# Design review: an antibody Fv against a DUF6894 domain-containing protein

The target was a DUF6894 domain-containing protein from Alphaproteobacteria.

Target sequence: MPRYFFHVRDGQSLPDRTGKELPNISAAKQQAVHLAGGLLKADNGAFWSGEEWQMEVVDEAGLVLFTLDFLATESPAVRAGRSAGQG

Starting Fv, with the heavy and light chains each numbered sequentially: VH: QVQLQQSGAELVKPGASVKISCKASGVTVDKSWINWVKQRPGKGLEWIGQINPGDGDTNYNGKFKGKATLTADKSSSTAYMQLSSLSSEDSAVYFCARFPSPFHLHPGSYWGQGTSVTVSS VL: DIQMTQTTSSLSASLGDRVTISCRASQDISVLLNWYQQKPDGTVKLLIYYDWFLYSGVPSRFSGSGSGTDYSLTISNLEQEDIATYFCQQHLNGRVTFGGGTKLEIK

A model of the two together, with the target as the first chain:
């Protein structure tokens, strides 16, 4: 079975050193969505204050097969109240 | 690297309060939660709650509401846990820790060395 | 709340053995499962995070697997320094629960 590596990046790397054996790229895409969904649920709000979040899925040769990219954008009004000390 | 340094062991009487400190050093701490964990002798790990040092936001395990109060001082990168109305059931080692986060690349877990609290008459 | 169960509280094995420690969640935790090692001196360290991700500096003889509610930690080529208690942890939706722990001894 091919092995796929699910690297996560948010300005810096969170490498997947072990990888997961999956039958094909379609299964790897399903695993990537499942993992990303779980990680977003675990964020405790951290996603909203960070930069772009990316998952990069590679094969055993290190070839990038696909990426998932997530971005959240707050309106200027909400951001100004929080960071500029509106209160 | 990132380190969590906890205050020293406490020997206290029933009914008293104690405040344990957890000082973070290393990278920026204002975007990561500091968690508190209880371990009684020979027992497993119990999650008490967490605090975000950046804004003071907290989440508690309902079992510890009223028992534990979490605070933080952003300027000194220090989190605190106060335990009130101490009884023998509160005798334990208390850890502060960071758990893995998929965001802002905080993948690791950094545990303090533990603070032993002994409640004795 | 999500209950985490490690049904084996104590395990004995020989050096060089392959051991598997199981952890079950009371509901689907979407691979949000971490494994920790607590040495006899009380020191706690992360081994595996998000089911299968190996933490930096952890030997590759440690591996995690599972999905949904059923997860396991496997240690191959057991070494003396692996004498410890192993805890699973879930952290779905900002809530944290630990398993009861599995104490590993070398016979």
């Amino acid at each position: 079975m091919p092995r796929y590596f699910f690297h996560v990046r948010d300005g810096q790397s969170l490498p997947d050193r072990t990888g997961k054996e999956l039958p094909n790229i379609s299964a790897a895409k399903q695993q990537a969505v499942h993992l990303a969904g779980g990680l977003l649920k675990a964020d405790n709000g951290a996603f909203w204050s960070g930069e772009e979040w990316q998952m990069e899925v590679v094969d055993e040769a290190g070839l990038v097969l696909f990426t998932l990219d997530f971005l959240a954008t707050e309106s200027p009004a909400v951001r100004a109240g929080r960071s500029a000390g509106q209160g | 690297q990132v380190q969590l340094q906890q205050s020293g062991a406490e020997l206290v009487k029933p009914g008293a309060s104690v405040k344990i400190s957890c000082k973070a050093s290393g990278v920026t701490v204002d975007k990561s939660w500091i968690n508190w964990v209880k371990q009684r002798p020979g027992k497993g790990l119990e999650w008490i709650g967490q605090i975000n040092p950046g804004d003071g936001d907290t989440n508690y395990n309902g079992k510890f509401k009223g028992k534990a109060t979490l605070t933080a001082d952003k300027s000194s990168s220090t989190a605190y846990m106060q335990l009130s109305s101490l009884s023998s059931e509160d005798s334990a080692v208390y850890f502060c820790a960071r758990f893995p986060s998929p965001f802002h690349l905080h993948p690791g877990s950094y545990w303090g060395q533990g603070t032993s609290v002994t409640v004795s008459s | 709340d999500i209950q985490m169960t490690q049904t084996t509280s104590s395990l004995s094995a020989s050096l060089g053995d392959r051991v598997t420690i199981s952890c079950r969640a009371s509901q689907d935790i979407s691979v949000l499962l971490n494994w920790y090692q607590q040495k006899p001196d009380g020191t706690v360290k992360l081994l595996i995070y998000y089911d299968w991700f190996l933490y930096s500096g952890v030997p590759s003889r440690f591996s995690g697997s599972g999905s949904g509610t059923d997860y396991s930690l496997t240690i191959s080529n057991l070494e003396q320094e692996d004498i410890a208690t192993y805890f699973c942890q879930q952290h779905l939706n900002g809530r944290v629960t630990f398993g009861g722990g599995t104490k590993l001894e070398i016979k």

All structures and outcomes came from computation, and none was measured by experiment.

## The light-chain loops and heavy CDR-H1 and CDR-H3

Variant 1 changed light valine 31 to glutamine and light serine 56 to aspartate. With the starting Fv as the working design, predicted affinity stayed at baseline. In CDR-L1, Gln31 kept the valine's contact with target Leu35 and added target Gln31 and His34. In CDR-L2, Asp56 turned a glancing contact with target Arg17 into a salt bridge. The cost of desolvating these polar groups may have cancelled the gains, and neither substitution was kept.

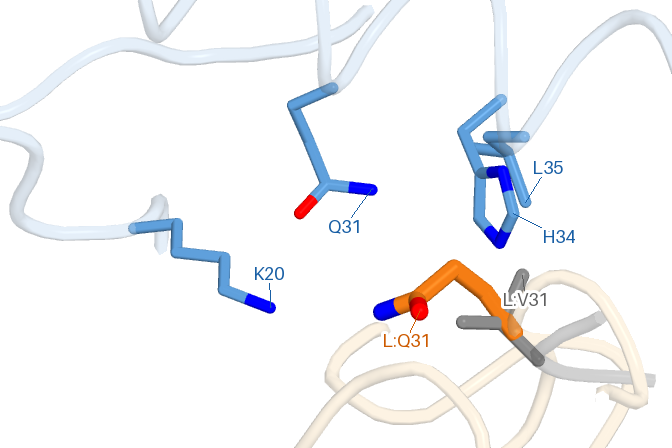
Light valine 31 to glutamine, with the old side chain gray, the new one orange, and target Lys20, Gln31, His34 and Leu35 blue. Here and below, any dashes link polar atoms that lie close in one sampled model; a bond that most other predictions lack is treated as absent in the text.

Variant 2 took heavy phenylalanine 103 to tryptophan and light serine 30 to tyrosine: no change in predicted binding. In CDR-H3, Phe103 lay against a largely hydrophobic patch of target Leu39, Leu40, Asp43, Ala46, Phe47 and Trp53. Tryptophan preserved that packing and added hydrogen bonds to target Asp43 and the Leu39 backbone. Light Tyr30 settled against target His34 and Lys41, which serine had only grazed. The extra contacts brought no net benefit, and the pair was dropped.

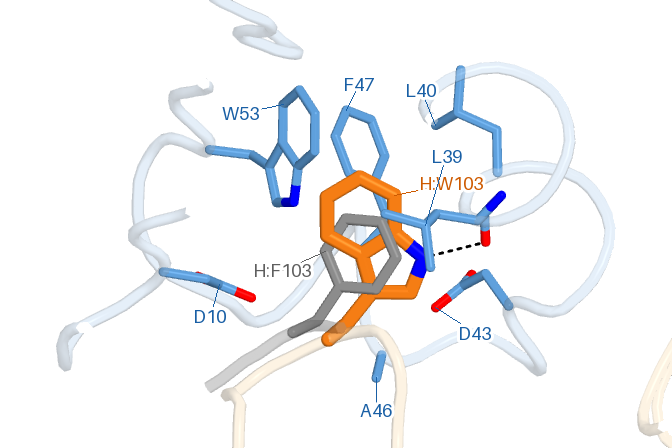
Heavy phenylalanine 103 to tryptophan, with target Leu39, Leu40, Asp43, Phe47 and Trp53.

Carrying heavy tryptophan 33 to isoleucine, variant 3 formed a modelled interaction about as strong as the working design's. Neither side chain made a lasting target contact from this CDR-H1 position, which probably explained the tolerance. Tryptophan stayed.

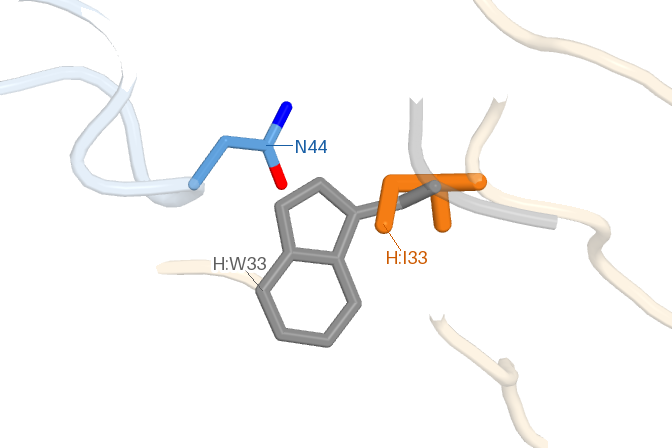
Heavy tryptophan 33 to isoleucine, with target Asn44.

In variant 4, the complex bearing light tyrosine 50 to methionine and light tryptophan 52 to histidine was predicted to be looser than the working design's. In CDR-L2, Trp52 had spanned target Phe6, Lys20, Gln31 and Leu35. The smaller histidine kept the hydrogen bond to target Asp16 but traded that packing for contacts with target Thr18 and Gly19. Light Met50 retained target Leu39 and added Leu35, while light Leu32 lost Leu39. Reduced aromatic surface was a plausible cause, though neither substitution was tested alone. Both were discarded.

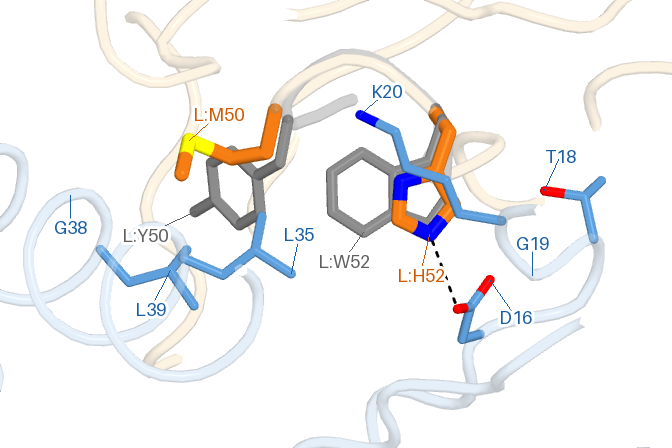
Light tyrosine 50 to methionine and tryptophan 52 to histidine, with target Asp16, Thr18, Gly19, Leu35 and Leu39.

Introducing heavy histidine 104 to lysine and light serine 56 to glutamine in variant 5 left predicted affinity essentially unchanged. Heavy Lys104 exchanged packing against target Ala46 for a hydrogen bond to the target Ser49 backbone, and its own backbone still bonded to target Asp10. Light Gln56, like serine, only brushed target Arg17. Neither was adopted.

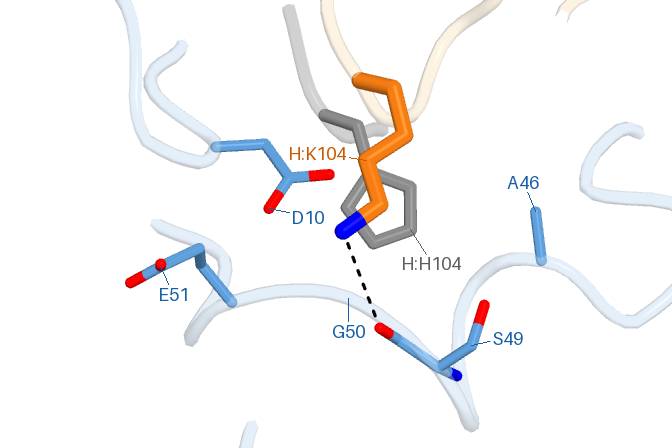
Heavy histidine 104 to lysine, with target Asp10, Ala46 and Ser49.

With the working design as the baseline, heavy histidine 104 to asparagine in variant 6 kept computed affinity level. The contact with target Ala46 disappeared, but the backbone hydrogen bond to target Asp10 again survived, suggesting that the main chain mattered more here than the side chain. Histidine was retained.

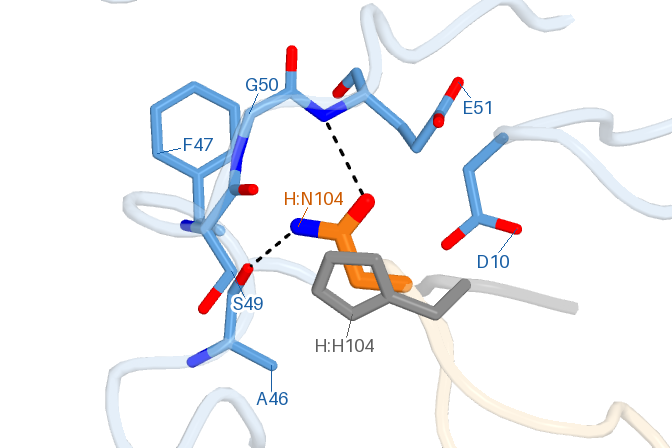
Heavy histidine 104 to asparagine, with target Asp10, Ala46, Phe47 and Ser49.

## CDR-H3 and CDR-L2

Variant 7 took heavy proline 107 to leucine and light phenylalanine 53 to arginine: a worse predicted binder, which was set aside. Light Phe53 had rested against target Phe6, Pro15, Asp16 and Leu35. Arginine instead formed a salt bridge with target Asp16 and hydrogen bonds to the target Phe6 and Leu14 backbones, perhaps a poor exchange for nonpolar packing. Heavy Leu107 lost the proline's contact with target Leu14, and the two effects could not be separated.

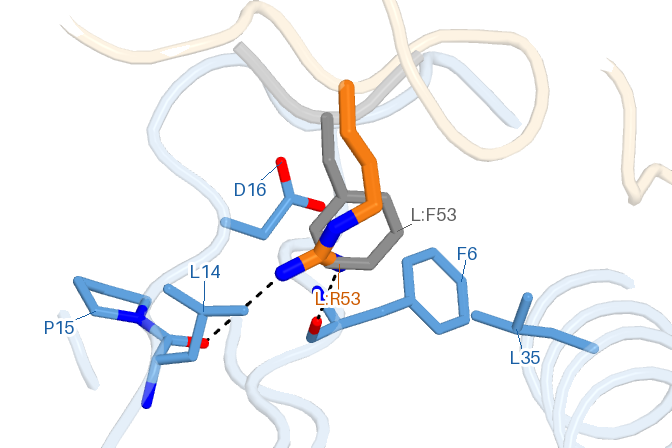
Light phenylalanine 53 to arginine, with target Phe6, Leu14, Pro15, Asp16 and Leu35.

Carrying heavy proline 107 to arginine alone, variant 8 formed a stronger modelled interaction and became the working design. Arginine had no stable target contact. Elsewhere in CDR-H3, however, hydrogen bonds appeared from heavy His104 to the target Ala46 backbone and from heavy Leu105 and His106 to target Asp10. Light Leu32 and Tyr49 lost target Ala42 and Leu14, respectively. The benefit seemed indirect, possibly a resettling of the loop, although the contacts did not show why leucine had not produced the same bonds.

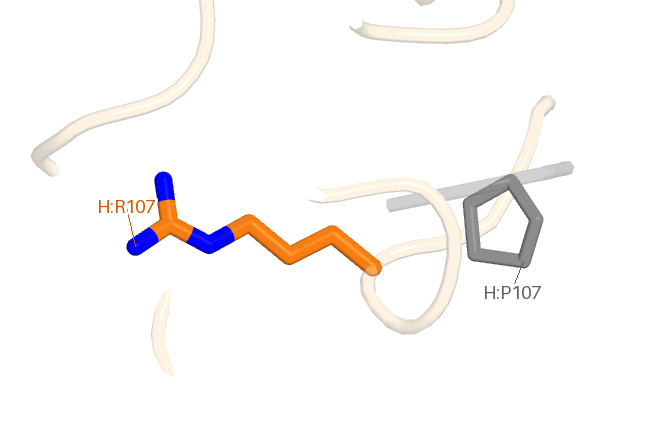
Heavy proline 107 to arginine, with the old binder laid onto the new pose and no target residue near enough to draw.

In variant 9, the complex bearing heavy phenylalanine 103 to asparagine and light leucine 54 to tryptophan was predicted to be far looser than the working design's. Heavy Phe103 had covered target Leu39, Leu40, Asp43, Phe47, Trp53 and Phe70, and light Leu54 had leaned on target Arg17. The variant could not be placed reliably on the target, so its contacts were unknown. A small polar amide probably suited the hydrophobic patch badly, but added bulk in CDR-L2 may also have contributed. Both substitutions were rejected.

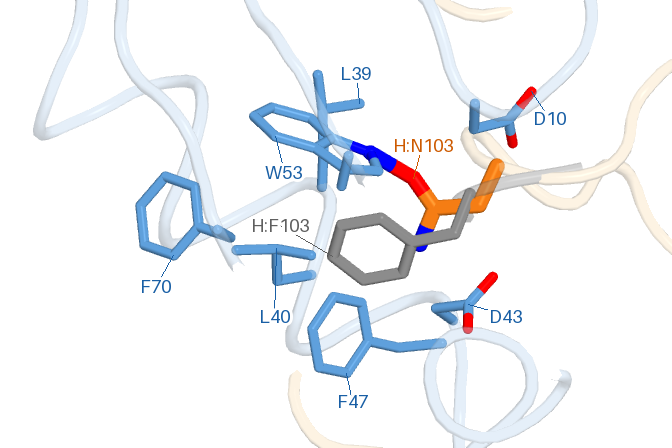
Heavy phenylalanine 103 to asparagine, with target Leu39, Leu40, Phe47, Trp53 and Phe70.

## The loops facing target His34 to Asn44

Introducing heavy proline 100 to methionine and light glycine 94 to asparagine in variant 10 increased predicted affinity, and both were carried forward. In CDR-L3, Gly94 had only skimmed target Ala42 and Asn44, whereas asparagine supplied an amide that hydrogen-bonded to Asn44. Heavy position 100 had no persistent target contact before or after. The new bond was the visible explanation, but removing a proline might also have altered CDR-H3.

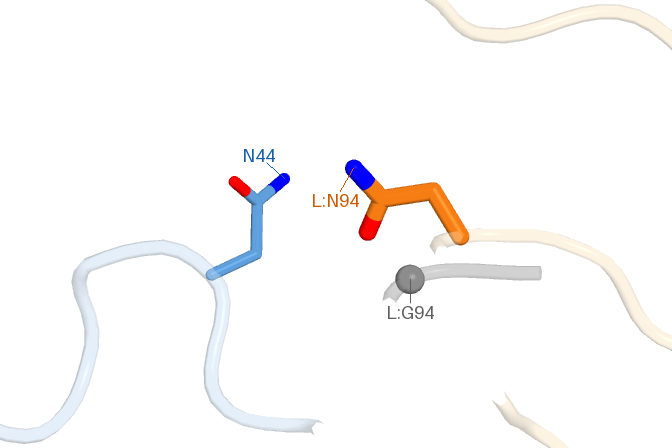
Light glycine 94 to asparagine, with target Asn44.

Against the working design, light valine 31 to isoleucine and light phenylalanine 53 to valine in variant 11 lowered computed affinity sharply. Light Ile31 touched target His34 and Leu35 just as valine had. Light Val53, however, lost target Phe6 and Leu35 and scarcely reached Asp16. Together with variant 7, this suggested that position 53 needed the reach of its aromatic ring, though neither variant isolated it. The pair was not kept.

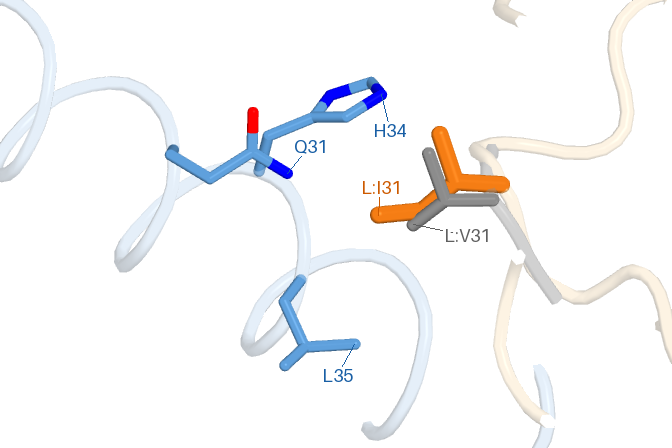
Light valine 31 to isoleucine, with target Gln31, His34 and Leu35.

Variant 12 took light serine 30 to glycine and light histidine 91 to valine: a better predicted binder, and the new working design. Light Ser30 had marginal contact with target His34 and Gly38, and glycine with His34 alone. In CDR-L3, Val91 grazed target Ala42 as histidine had. These contacts did not explain the gain.

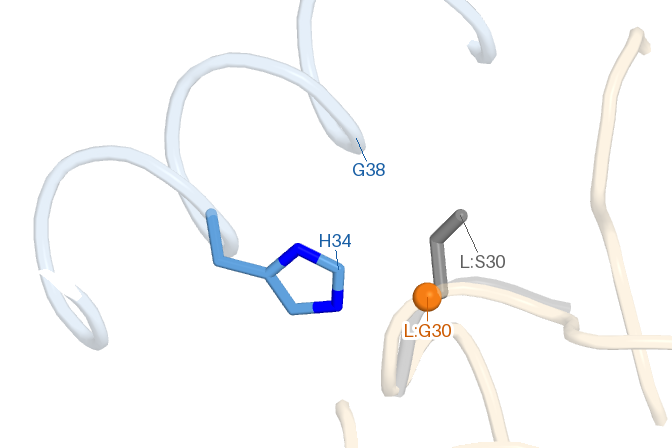
Light serine 30 to glycine, with target His34 and Gly38.

## CDR-L1 and the CDR-H3 residues around target Trp53

Carrying heavy leucine 105 to tryptophan and light glycine 30 to tyrosine, variant 13 formed a stronger modelled interaction than the working design and replaced it. Heavy Trp105 kept the leucine's contact with target Val8 and its backbone bond to target Asp10, while exchanging target Leu14 for Trp53. Light Tyr30 lay along the target helix at His34, Gly38 and Lys41. Light Leu32 gained target Leu39, and heavy His106 lost its bond to the target Asp10 backbone. Either ring could have helped by burying more surface, although light Tyr30 had brought no net gain in the different setting of variant 2.

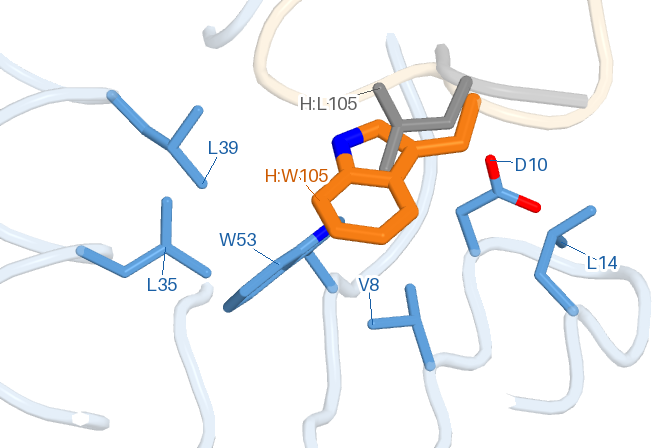
Heavy leucine 105 to tryptophan, with target Val8, Asp10, Leu14 and Trp53.

In variant 14, the complex bearing heavy tryptophan 105 to tyrosine was predicted to be looser than the working design's. Tyrosine gave up target Val8, Trp53 and Asp10 to lie against and hydrogen-bond with target Glu51. Heavy Pro102 also lost target Asp43. This single substitution suggested that the broad indole suited the nonpolar strand residues better than a smaller, hydroxyl-bearing ring. Tryptophan stayed.

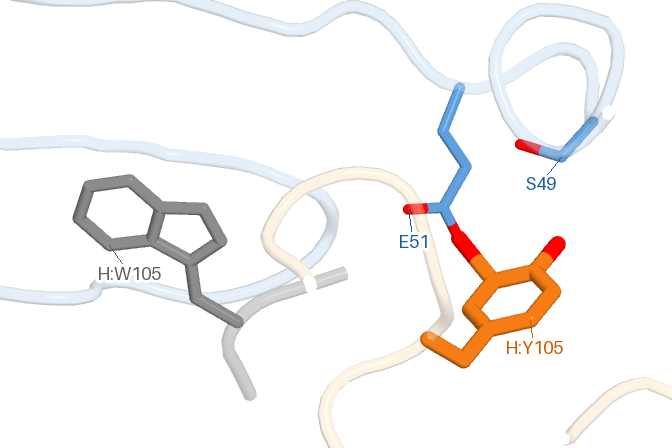
Heavy tryptophan 105 to tyrosine, with target Ser49 and Glu51 and the old binder laid onto the new pose.

Introducing heavy phenylalanine 103 to arginine in variant 15 decreased predicted affinity. Arginine left the patch of target Leu39, Leu40, Asp43, Phe47 and Trp53, instead bonding to the target Ala42 backbone and resting against Asn44. Heavy Trp33 lost the contacts it had by then formed with target Asn44, and heavy Pro102 lost target Asp43. New contacts from light Trp52 and Leu54 did not compensate. A charge was probably too costly to bury in the patch, and phenylalanine was retained.

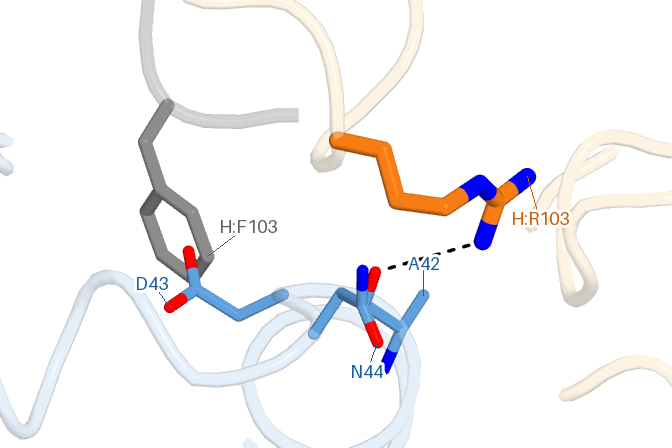
Heavy phenylalanine 103 to arginine, with target Ala42, Asp43 and Asn44 and the old binder laid onto the new pose.

## The whole interface

The best design was variant 13, predicted to bind far better than the starting Fv and with a confidently modelled interface. It differed from the start by heavy Met100, Trp105 and Arg107 and light Tyr30, Val91 and Asn94.

Final sequence: VH: QVQLQQSGAELVKPGASVKISCKASGVTVDKSWINWVKQRPGKGLEWIGQINPGDGDTNYNGKFKGKATLTADKSSSTAYMQLSSLSSEDSAVYFCARFMSPFHWHRGSYWGQGTSVTVSS VL: DIQMTQTTSSLSASLGDRVTISCRASQDIYVLLNWYQQKPDGTVKLLIYYDWFLYSGVPSRFSGSGSGTDYSLTISNLEQEDIATYFCQQVLNNRVTFGGGTKLEIK

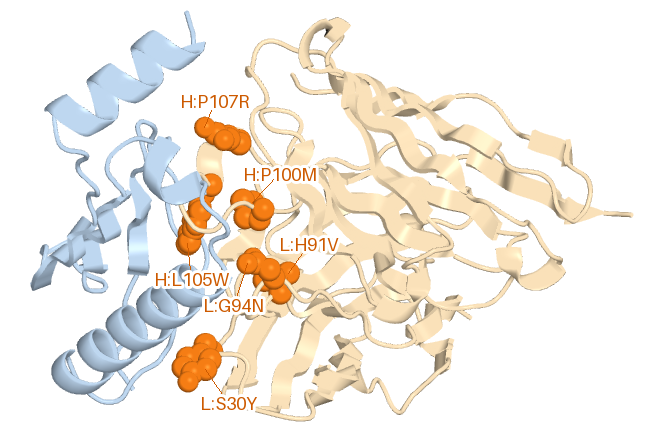
The final complex, with the target pale blue, the binder pale orange and side chains that differ from the start as orange spheres.

The predictions favored aromatic packing in two regions. In CDR-H3, heavy Phe103 covered target Leu39, Leu40, Phe47 and Trp53, where tryptophan also seemed tolerated, and heavy Trp105 covered target Val8 and Trp53. In CDR-L2, light Tyr50, Trp52 and Phe53 together spanned target Phe6, Asp16, Leu35 and Leu39, though the evidence for their importance came from paired substitutions.

Around this core, the predictions favored arginine over proline at heavy 107, with CDR-H3 backbone hydrogen bonds to target Asp10 preserved. Light Tyr30 along the helix and light Asn94 beside target Asn44 each belonged to a favored pair. Heavy 104 and light 56 accepted other polar side chains without evident gain.

The changes to avoid, by these predictions, were polar or charged residues at heavy 103, tyrosine at heavy 105, and shrinking or removing the CDR-L2 rings. Where aromatic packing was lost at these positions, new hydrogen bonds and salt bridges did not restore predicted affinity.